The binder covered a mostly helical face of a SUF system NifU family Fe-S cluster assembly protein, where hydrophobic side chains lay among arginines, next to a cysteine-bearing loop.

Target sequence: MAAGPSPVEDELYREIILDHWRNPRRKGHLEPADVTVEGYNPLCGDEVLLTMRVREGSVEAIAFDGHGCSISRASASMMCEGVDGLSVADAADLVRRFKAMMLEGAGAEDLGDLEALQGVARIPLRIKCAVLPWNALLEGLERGEGTVTTEEGPLS

Starting design, an 80-residue minibinder: SRERRERFFERFVERAEELGLDDNITAREFDEVFEELWEEVEEELTEEERENEEYVKFAIMLEMAILWTVYQERRRARRR

A model of the two together, with the target as the first chain:
Amino acid sequence: MAAGPSPVEDELYREIILDHWRNPRRKGHLEPADVTVEGYNPLCGDEVLLTMRVREGSVEAIAFDGHGCSISRASASMMCEGVDGLSVADAADLVRRFKAMMLEGAGAEDLGDLEALQGVARIPLRIKCAVLPWNALLEGLERGEGTVTTEEGPLS
Amino acid sequence: SRERRERFFERFVERAEELGLDDNITAREFDEVFEELWEEVEEELTEEERENEEYVKFAIMLEMAILWTVYQERRRARRR
């Protein structure tokens, strides 16, 4: 039964996205933070600010702030909720799986609320909105400490 | 409704062309055209839709983005 989403499933996915936009999880700014990342998408003007604490190889806490469309904000909310408490390795793996869904047409197995963003992969204009926070997260995980600024494509 | 969606998309395309926007339209430009035209759709909303306007607006925005994507793919195919 691998047909595309039914009308009922599409409606549920939209509600999940709107819920994360209206009621963002982990919106804010951590103090103190081990890593701060500023991500920017020049095509739509979206900005994300990530702050996180990494302890003993795990994402102990993470928060996001910034200005963005409903899709980038919902994606950041889902991301922060999903990576909180994961090891750095598991968080990086989640980034890989999410990006595979968005960029390569991979399925949404074990992605939880992130499955709601699968339909956005059909909208090239919005794919970069959805992936912006995830690229910022990956940069932060790779640096491990300090402040990083990154910029999305087509310039990336 | 399907008729409302089709009329709105036709107007979206017409307005984008008036502004010189094409298959390279940015998400910001798309959203600006969408917001400009939203006032007209807003007047056609049912009472039920008005009670949940943020959801309806988001759903219509996604539908327009999908239709625009298909429209661009068809234009590219014809140029081949």

Nothing was measured in a laboratory: all structures were predicted, and each outcome was judged from the model's score for the interface. Every edit was made to the binder in the working design, the best so far, initially the starting design.

## Candidate 1

Phe30Trp + Asp31Tyr replaced a ring packed against target Leu125 and an acid paired with target Arg126. The candidate was far inferior by the score. The model could not place it reliably; lost charge pairing or crowding by the larger rings may have been responsible.

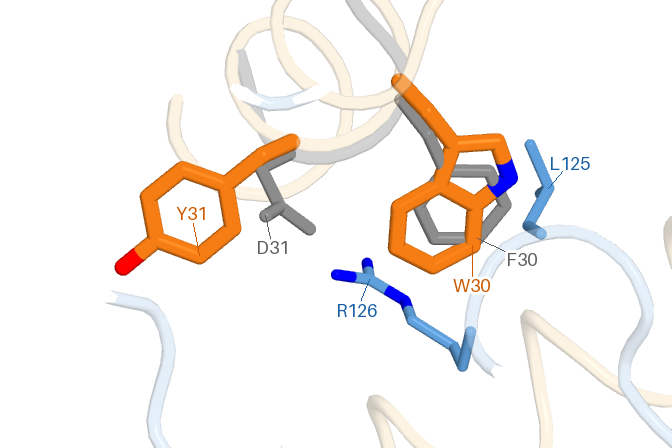
Phe30Trp + Asp31Tyr, overlaid on the earlier pose near Leu125 and Arg126, with old side chains gray, new ones orange and target residues blue. Only one of the repeated predictions is pictured each time, with dashes for its possible hydrogen bonds; the discussion ignores those that don't recur across predictions.

## Candidate 2

Ala27Gln + Ile66Asp altered an alanine that grazed target Leu43, Cys44, Leu125 and Arg126, and an isoleucine resting on target Ile123. Predicted affinity decreased sharply. No dependable pose emerged, perhaps because glutamine lacked room or aspartate suited a hydrophobic neighbour poorly.

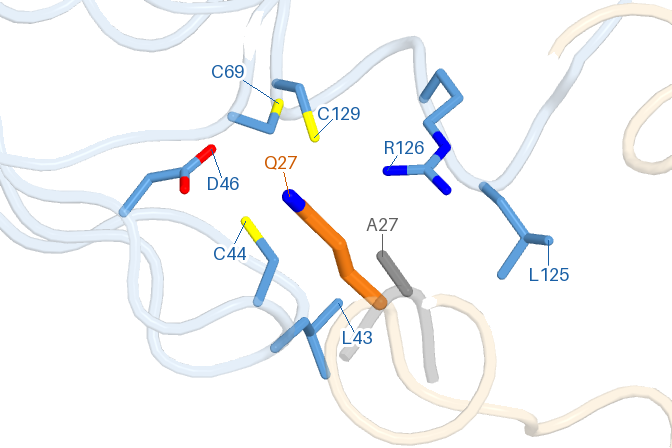
Ala27Gln, overlaid on the earlier pose near target Leu43, Cys44, Leu125 and Arg126.

## Candidate 3

Asp31Glu + Glu54Lys changed the acids paired with target Arg126 and Arg22, respectively; Glu54 also lay against target Trp21. By the model, binding became much less likely. The placement was uncertain, but lysine beside Arg22 would plausibly turn attraction into repulsion.

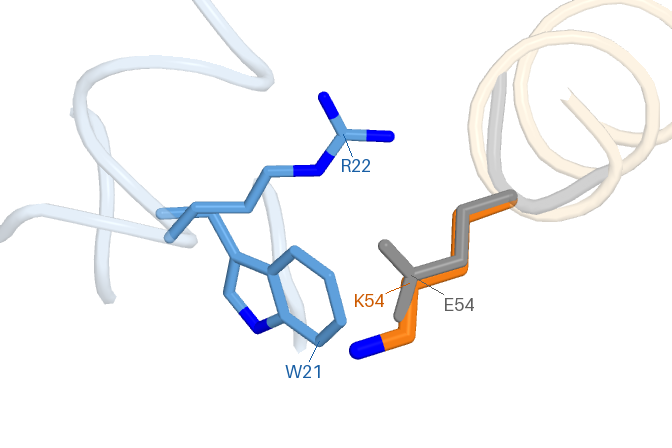
Glu54Lys, overlaid on the earlier pose near target Trp21 and Arg22.

## Candidate 4

Asp31Glu + Ala59Glu lengthened the partner of target Arg126 and enlarged an alanine that brushed target Arg14. The score judged this candidate far inferior. Its position on the target was unresolved. Both Asp31Glu candidates had fared badly, hinting that length mattered alongside charge, though neither isolated that edit.

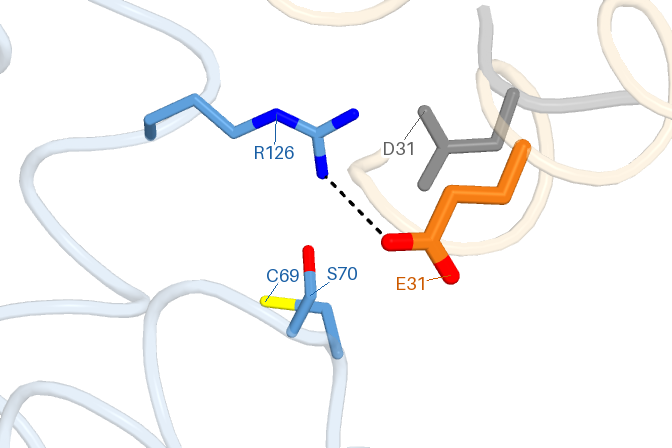
Asp31Glu near target Cys69, Ser70 and Arg126.

## Candidate 5

Thr26Gln + Phe30Gln + Ala59Met + Ala65Ile changed light contacts with target Leu43 and Leu125 (Thr26) and Arg14 (Ala59), and firmer ones with target Leu125 (Phe30) and Ile123 (Ala65). A large decrease in predicted affinity followed. With no trustworthy pose, losing the ring and enlarging the alanines both remained possible causes.

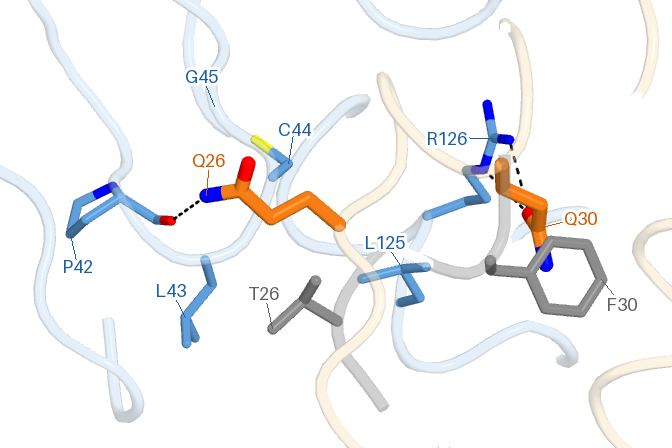
Thr26Gln + Phe30Gln near target Leu43, Cys44, Leu125 and Arg126.

## Candidate 6

Tyr55Phe + Glu63Asp removed the hydroxyl from a ring lying on target Glu15 and Leu18, and shortened an acid with no stable partner. The candidate was superior by the score and became the working design. Phe55 kept those contacts and added target Arg14, which also formed a salt bridge with Asp63 and a hydrogen bond with the binder's backbone at Ala59. Fuller engagement of this arginine probably helped.

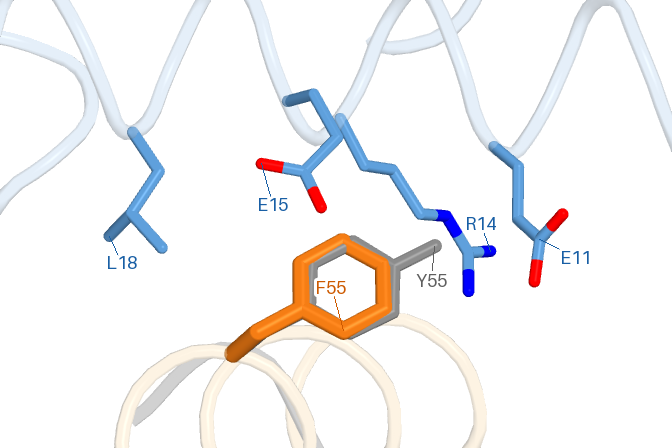
Tyr55Phe near target Glu11, Arg14, Glu15 and Leu18.

## Candidate 7

Glu54Asp + Ala59Ser shortened the acid touching target Trp21 and Arg22, and added a hydroxyl where the backbone bonded to target Arg14. Predicted affinity increased, and both edits were carried forward. Asp54 kept the Arg22 salt bridge but left Trp21, Ser59 added packing on Arg14, and binder Ile66 reached target Val8. A closer fit around Arg14 may have contributed.

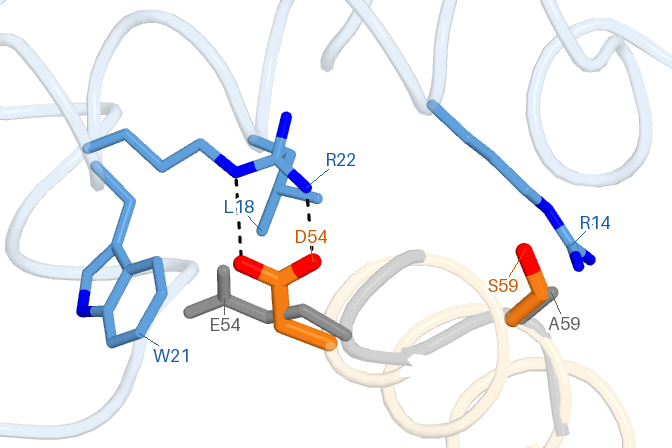
Glu54Asp + Ala59Ser near target Arg14, Leu18, Trp21 and Arg22.

## Candidate 8

Ala65Gly + Ile66Leu changed neighbours that both rested on target Ile123, with Ile66 also touching target Val8. The model found this candidate more likely to bind, making it the working design. Gly65 only skimmed Ile123, while Leu66 packed against it and target Arg122. Removing a methyl group may have let leucine settle there.

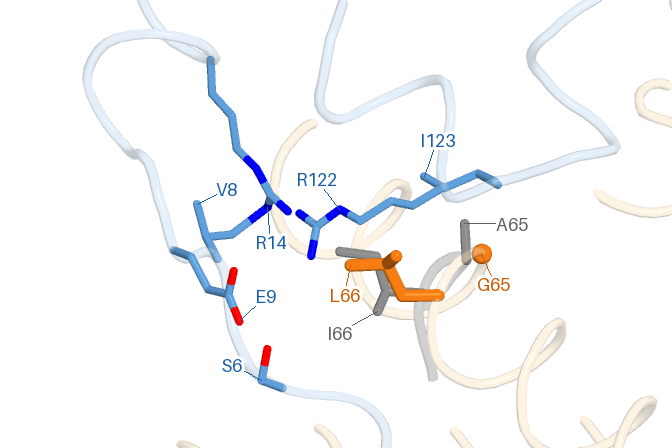
Ala65Gly + Ile66Leu near target Val8, Arg122 and Ile123.

## Candidate 9

Asp31Pro + Phe58Tyr replaced the partner of target Arg126 and a ring nestled among target Arg14, Ile17, Leu18, Ser70 and Ile71. Predicted affinity decreased steeply. The model gave no reliable complex. Proline removed the charge and could distort the helix, while tyrosine may have forced a hydroxyl into a largely hydrophobic pocket.

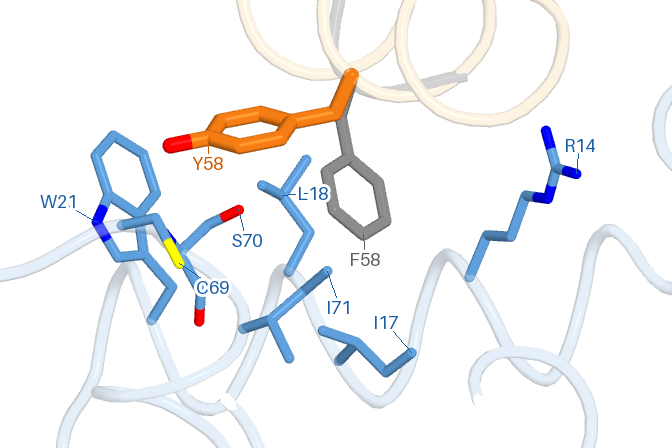
Phe58Tyr, overlaid on the earlier pose near target Arg14, Ile17, Leu18, Ser70 and Ile71.

## Candidate 10

Leu62Ile + Val70Ile altered a leucine against target Arg14 and Ile123, and a valine off the interface. The score was essentially unchanged, and the working design stood. Ile62 kept both contacts, Ile70 made none, and binder Asp54 touched target Trp21 again. Either isomer apparently suited position 62.

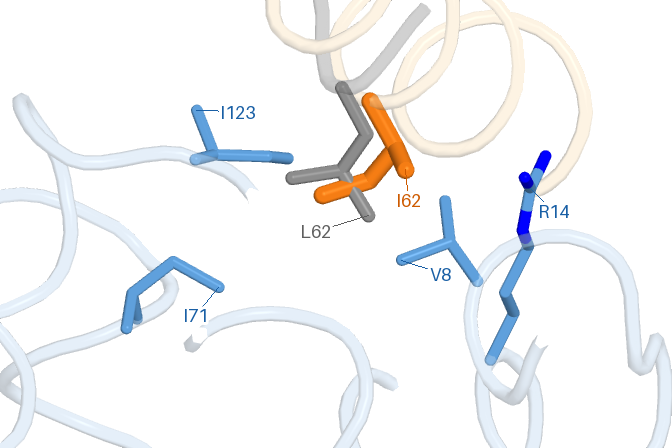
Leu62Ile near target Val8, Arg14, Ile71 and Ile123.

## Candidate 11

Phe55Glu + Asp63Glu replaced the ring spanning target Glu11, Arg14, Glu15 and Leu18, and lengthened the acid paired with Arg14. By the score, the result was inferior. Glu55 still touched Leu18 but sat near the like charges of Glu11 and Glu15, and Arg14 lost its bonds to binder positions 59 and 63. Repulsion and lost bonding probably both counted.

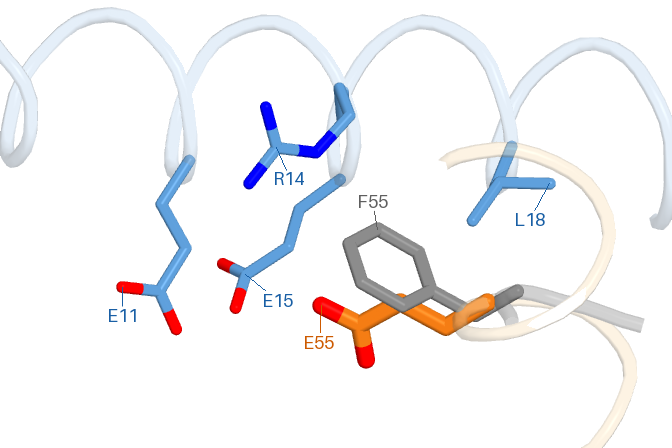
Phe55Glu near target Glu11, Arg14, Glu15 and Leu18.

## Candidate 12

Arg5Leu + Val33Ile + Phe55Ala + Ile60Leu removed that same ring from target Glu11, Arg14, Glu15 and Leu18, and changed three residues without lasting target contacts. Binding became more likely, by the model, and all four edits entered the working design. Ala55 only brushed target Leu18 and Arg22, and the other three stayed off the interface. Binder Ile25 now packed on target Leu125, and Asp54 on target Trp21. The binder may have shifted favorably, but no single edit could be credited.

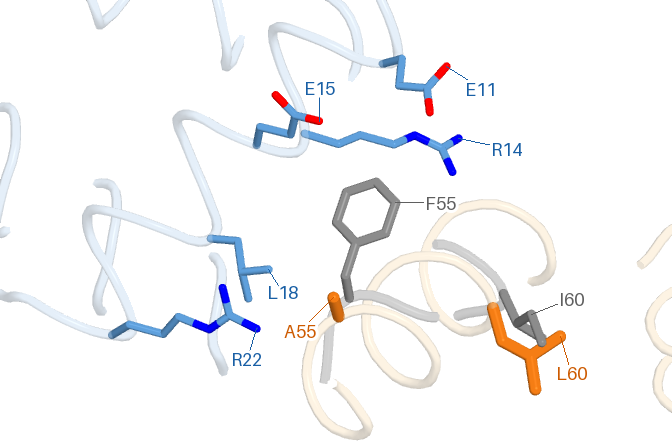
Phe55Ala + Ile60Leu, with target Glu11, Arg14, Glu15, Leu18 and Arg22.

## Candidate 13

Arg28Ala + Ala55Phe trimmed an arginine that lay on target Cys44 and bonded backbone to backbone with target Leu43, and restored the ring where alanine grazed target Leu18 and Arg22. Predicted affinity held about level, so neither edit was kept. Ala28 retained only the Cys44 contact, Phe55 regained its former partners, Ser59 hydrogen-bonded to target Arg14, and Leu66 reached target Val8. The added contacts brought no net benefit, suggesting the ring was dispensable.

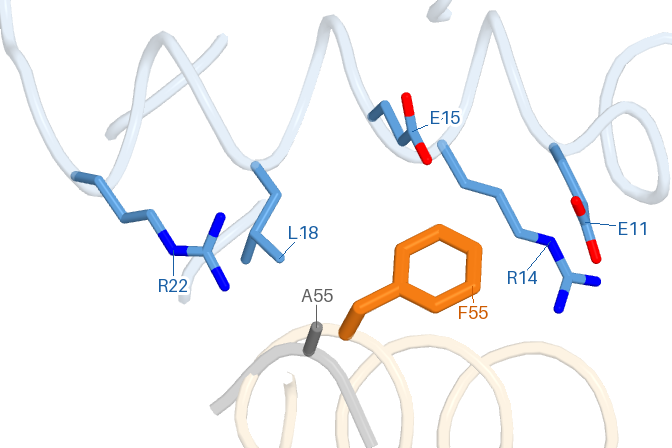
Ala55Phe near target Glu11, Arg14, Glu15, Leu18 and Arg22.

## Candidate 14

Arg28Ala + Val70Glu again trimmed the residue against target Leu43 and Cys44, and charged a position without target contacts. The model rated binding about as likely as before, leaving the working design in place. Ala28 kept both interactions this time, and Glu70 found no partner. The long arginine side chain seemed unnecessary.

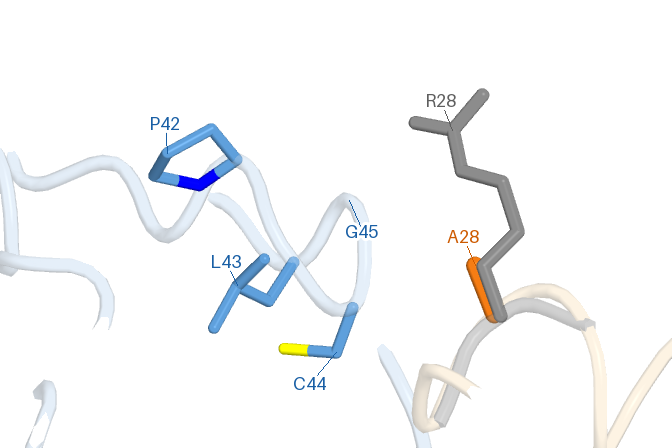
Arg28Ala near target Pro42, Leu43, Cys44 and Gly45.

## Candidate 15

Asp22Leu + Glu39Pro replaced a loop acid and a helix acid, neither in steady contact with the target. The score showed no clear difference, and the edits were not adopted. Both new residues stayed off the interface, which probably explained the tolerance, although proline can destabilize a helix.

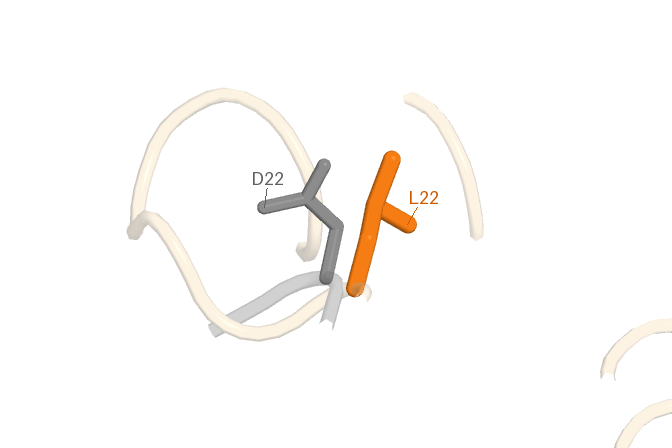
Asp22Leu, with no target residue close enough to draw.

## Candidate 16

Arg28Tyr + Met61Glu + Leu66Glu + Thr69Tyr changed residues touching target Leu43 and Cys44 (Arg28), Arg122 and Ile123 (Leu66), and Pro124 (Thr69), plus a methionine skimming target Ser70, Ile71 and Arg126. Predicted affinity decreased. Both tyrosines preserved the earlier contacts, Glu61 and Glu66 formed salt bridges with Arg126 and Arg122, respectively, and binder Leu62 packed on Ile123. The new charge pairs may not have repaid the loss of leucine's hydrophobic packing.

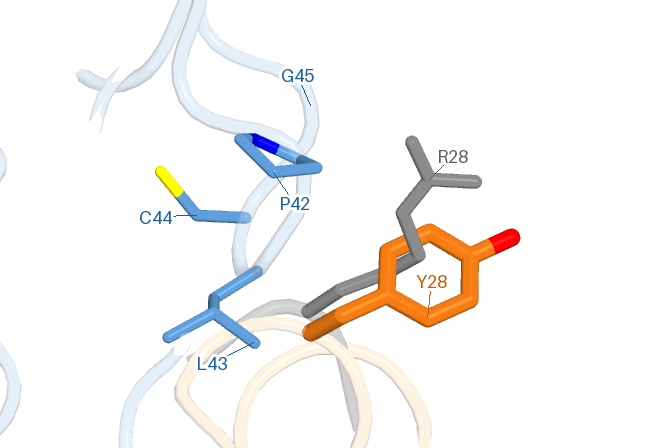
Arg28Tyr near target Pro42, Leu43, Cys44 and Gly45.

## Candidate 17

Ala55Trp + Phe58Val enlarged the alanine near target Leu18 and Arg22, and shrank the ring held by target Arg14, Ile17, Leu18, Ser70 and Ile71. This candidate was less likely to bind, by the model. Trp55 covered target Glu11, Glu15 and Leu18, but Val58 merely grazed Leu18 and Ser70. Binder Met61 gained Ile71, while Ile25 left target Leu125. An underfilled pocket was the likeliest cause.

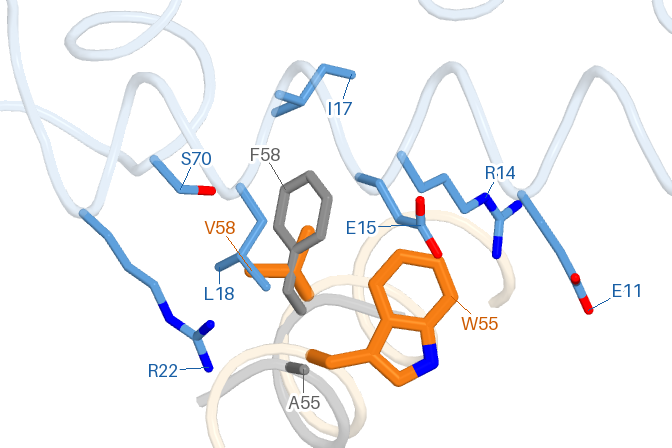
Ala55Trp + Phe58Val near target Glu11, Arg14, Glu15, Ile17, Leu18 and Ser70.

## Candidate 18

Arg28Lys + Met61Phe + Asp63Ser + Leu66Ala altered contacts with target Leu43 and Cys44 (Arg28), Ser70, Ile71 and Arg126 (Met61, lightly), Arg14 (Asp63), and Arg122 and Ile123 (Leu66). The candidate was far inferior by the score. Lys28 kept only Cys44, Phe61 packed on Arg126, and Ser63 and Ser59 hydrogen-bonded to Arg14. Ala66 scarcely reached Ile123, and binder Ile25 lost target Leu125. Giving up both the Arg14 salt bridge and hydrophobic packing probably outweighed the gains.

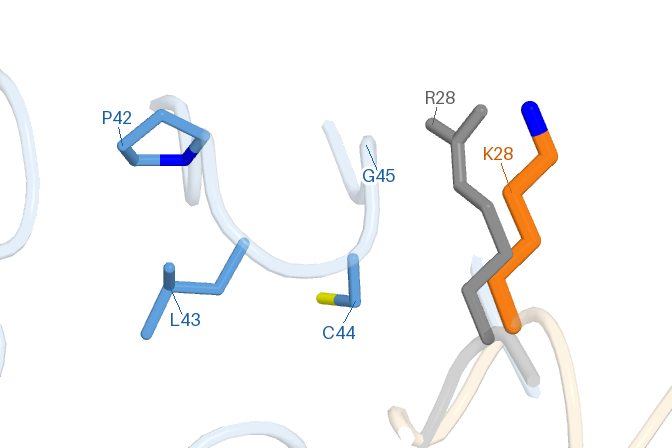
Arg28Lys near target Pro42, Leu43, Cys44 and Gly45.

## The final design

Candidate 12 was the best overall, far superior to the start by the score, with a confidently predicted interface. It carried Arg5Leu + Val33Ile + Glu54Asp + Tyr55Ala + Ala59Ser + Ile60Leu + Glu63Asp + Ala65Gly + Ile66Leu.

Final sequence: SRERLERFFERFVERAEELGLDDNITAREFDEIFEELWEEVEEELTEEERENEDAVKFSLMLDMGLLWTVYQERRRARRR

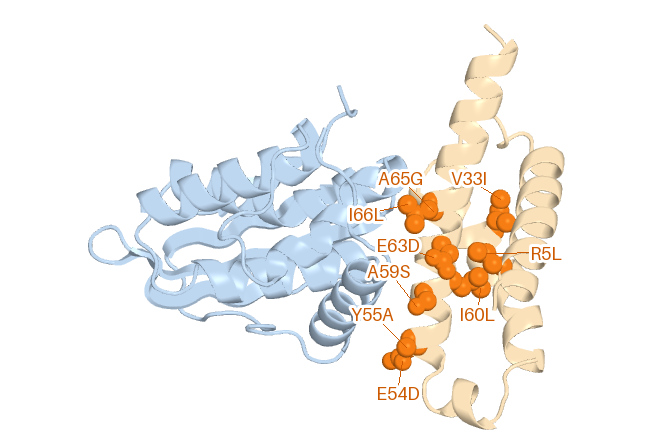
The final complex, with the target pale blue, the binder pale orange and side chains differing from the start as orange spheres.

## What the target wanted

Because edits came in groups, these preferences were inferences. The predictions favored hydrophobic anchors: Phe58 in the pocket around target Ile17, Leu18 and Ile71; leucine or isoleucine at 62 against target Arg14; Leu66 on target Arg122 and Ile123; and Ile25 and Phe30 on target Leu125. They also favored short acids, with binder Asp31, Asp54 and Asp63 pairing with target Arg126, Arg22 and Arg14, respectively, and small residues at binder positions 27, 59 and 65.

Binder position 28 met target Leu43 through its backbone and accepted alanine, while position 55 accepted alanine or phenylalanine. The predictions argued against lysine at 54, an acid at 55 beside the target's glutamates, charged or small residues at 66, and replacing Phe30, Asp31 or Phe58.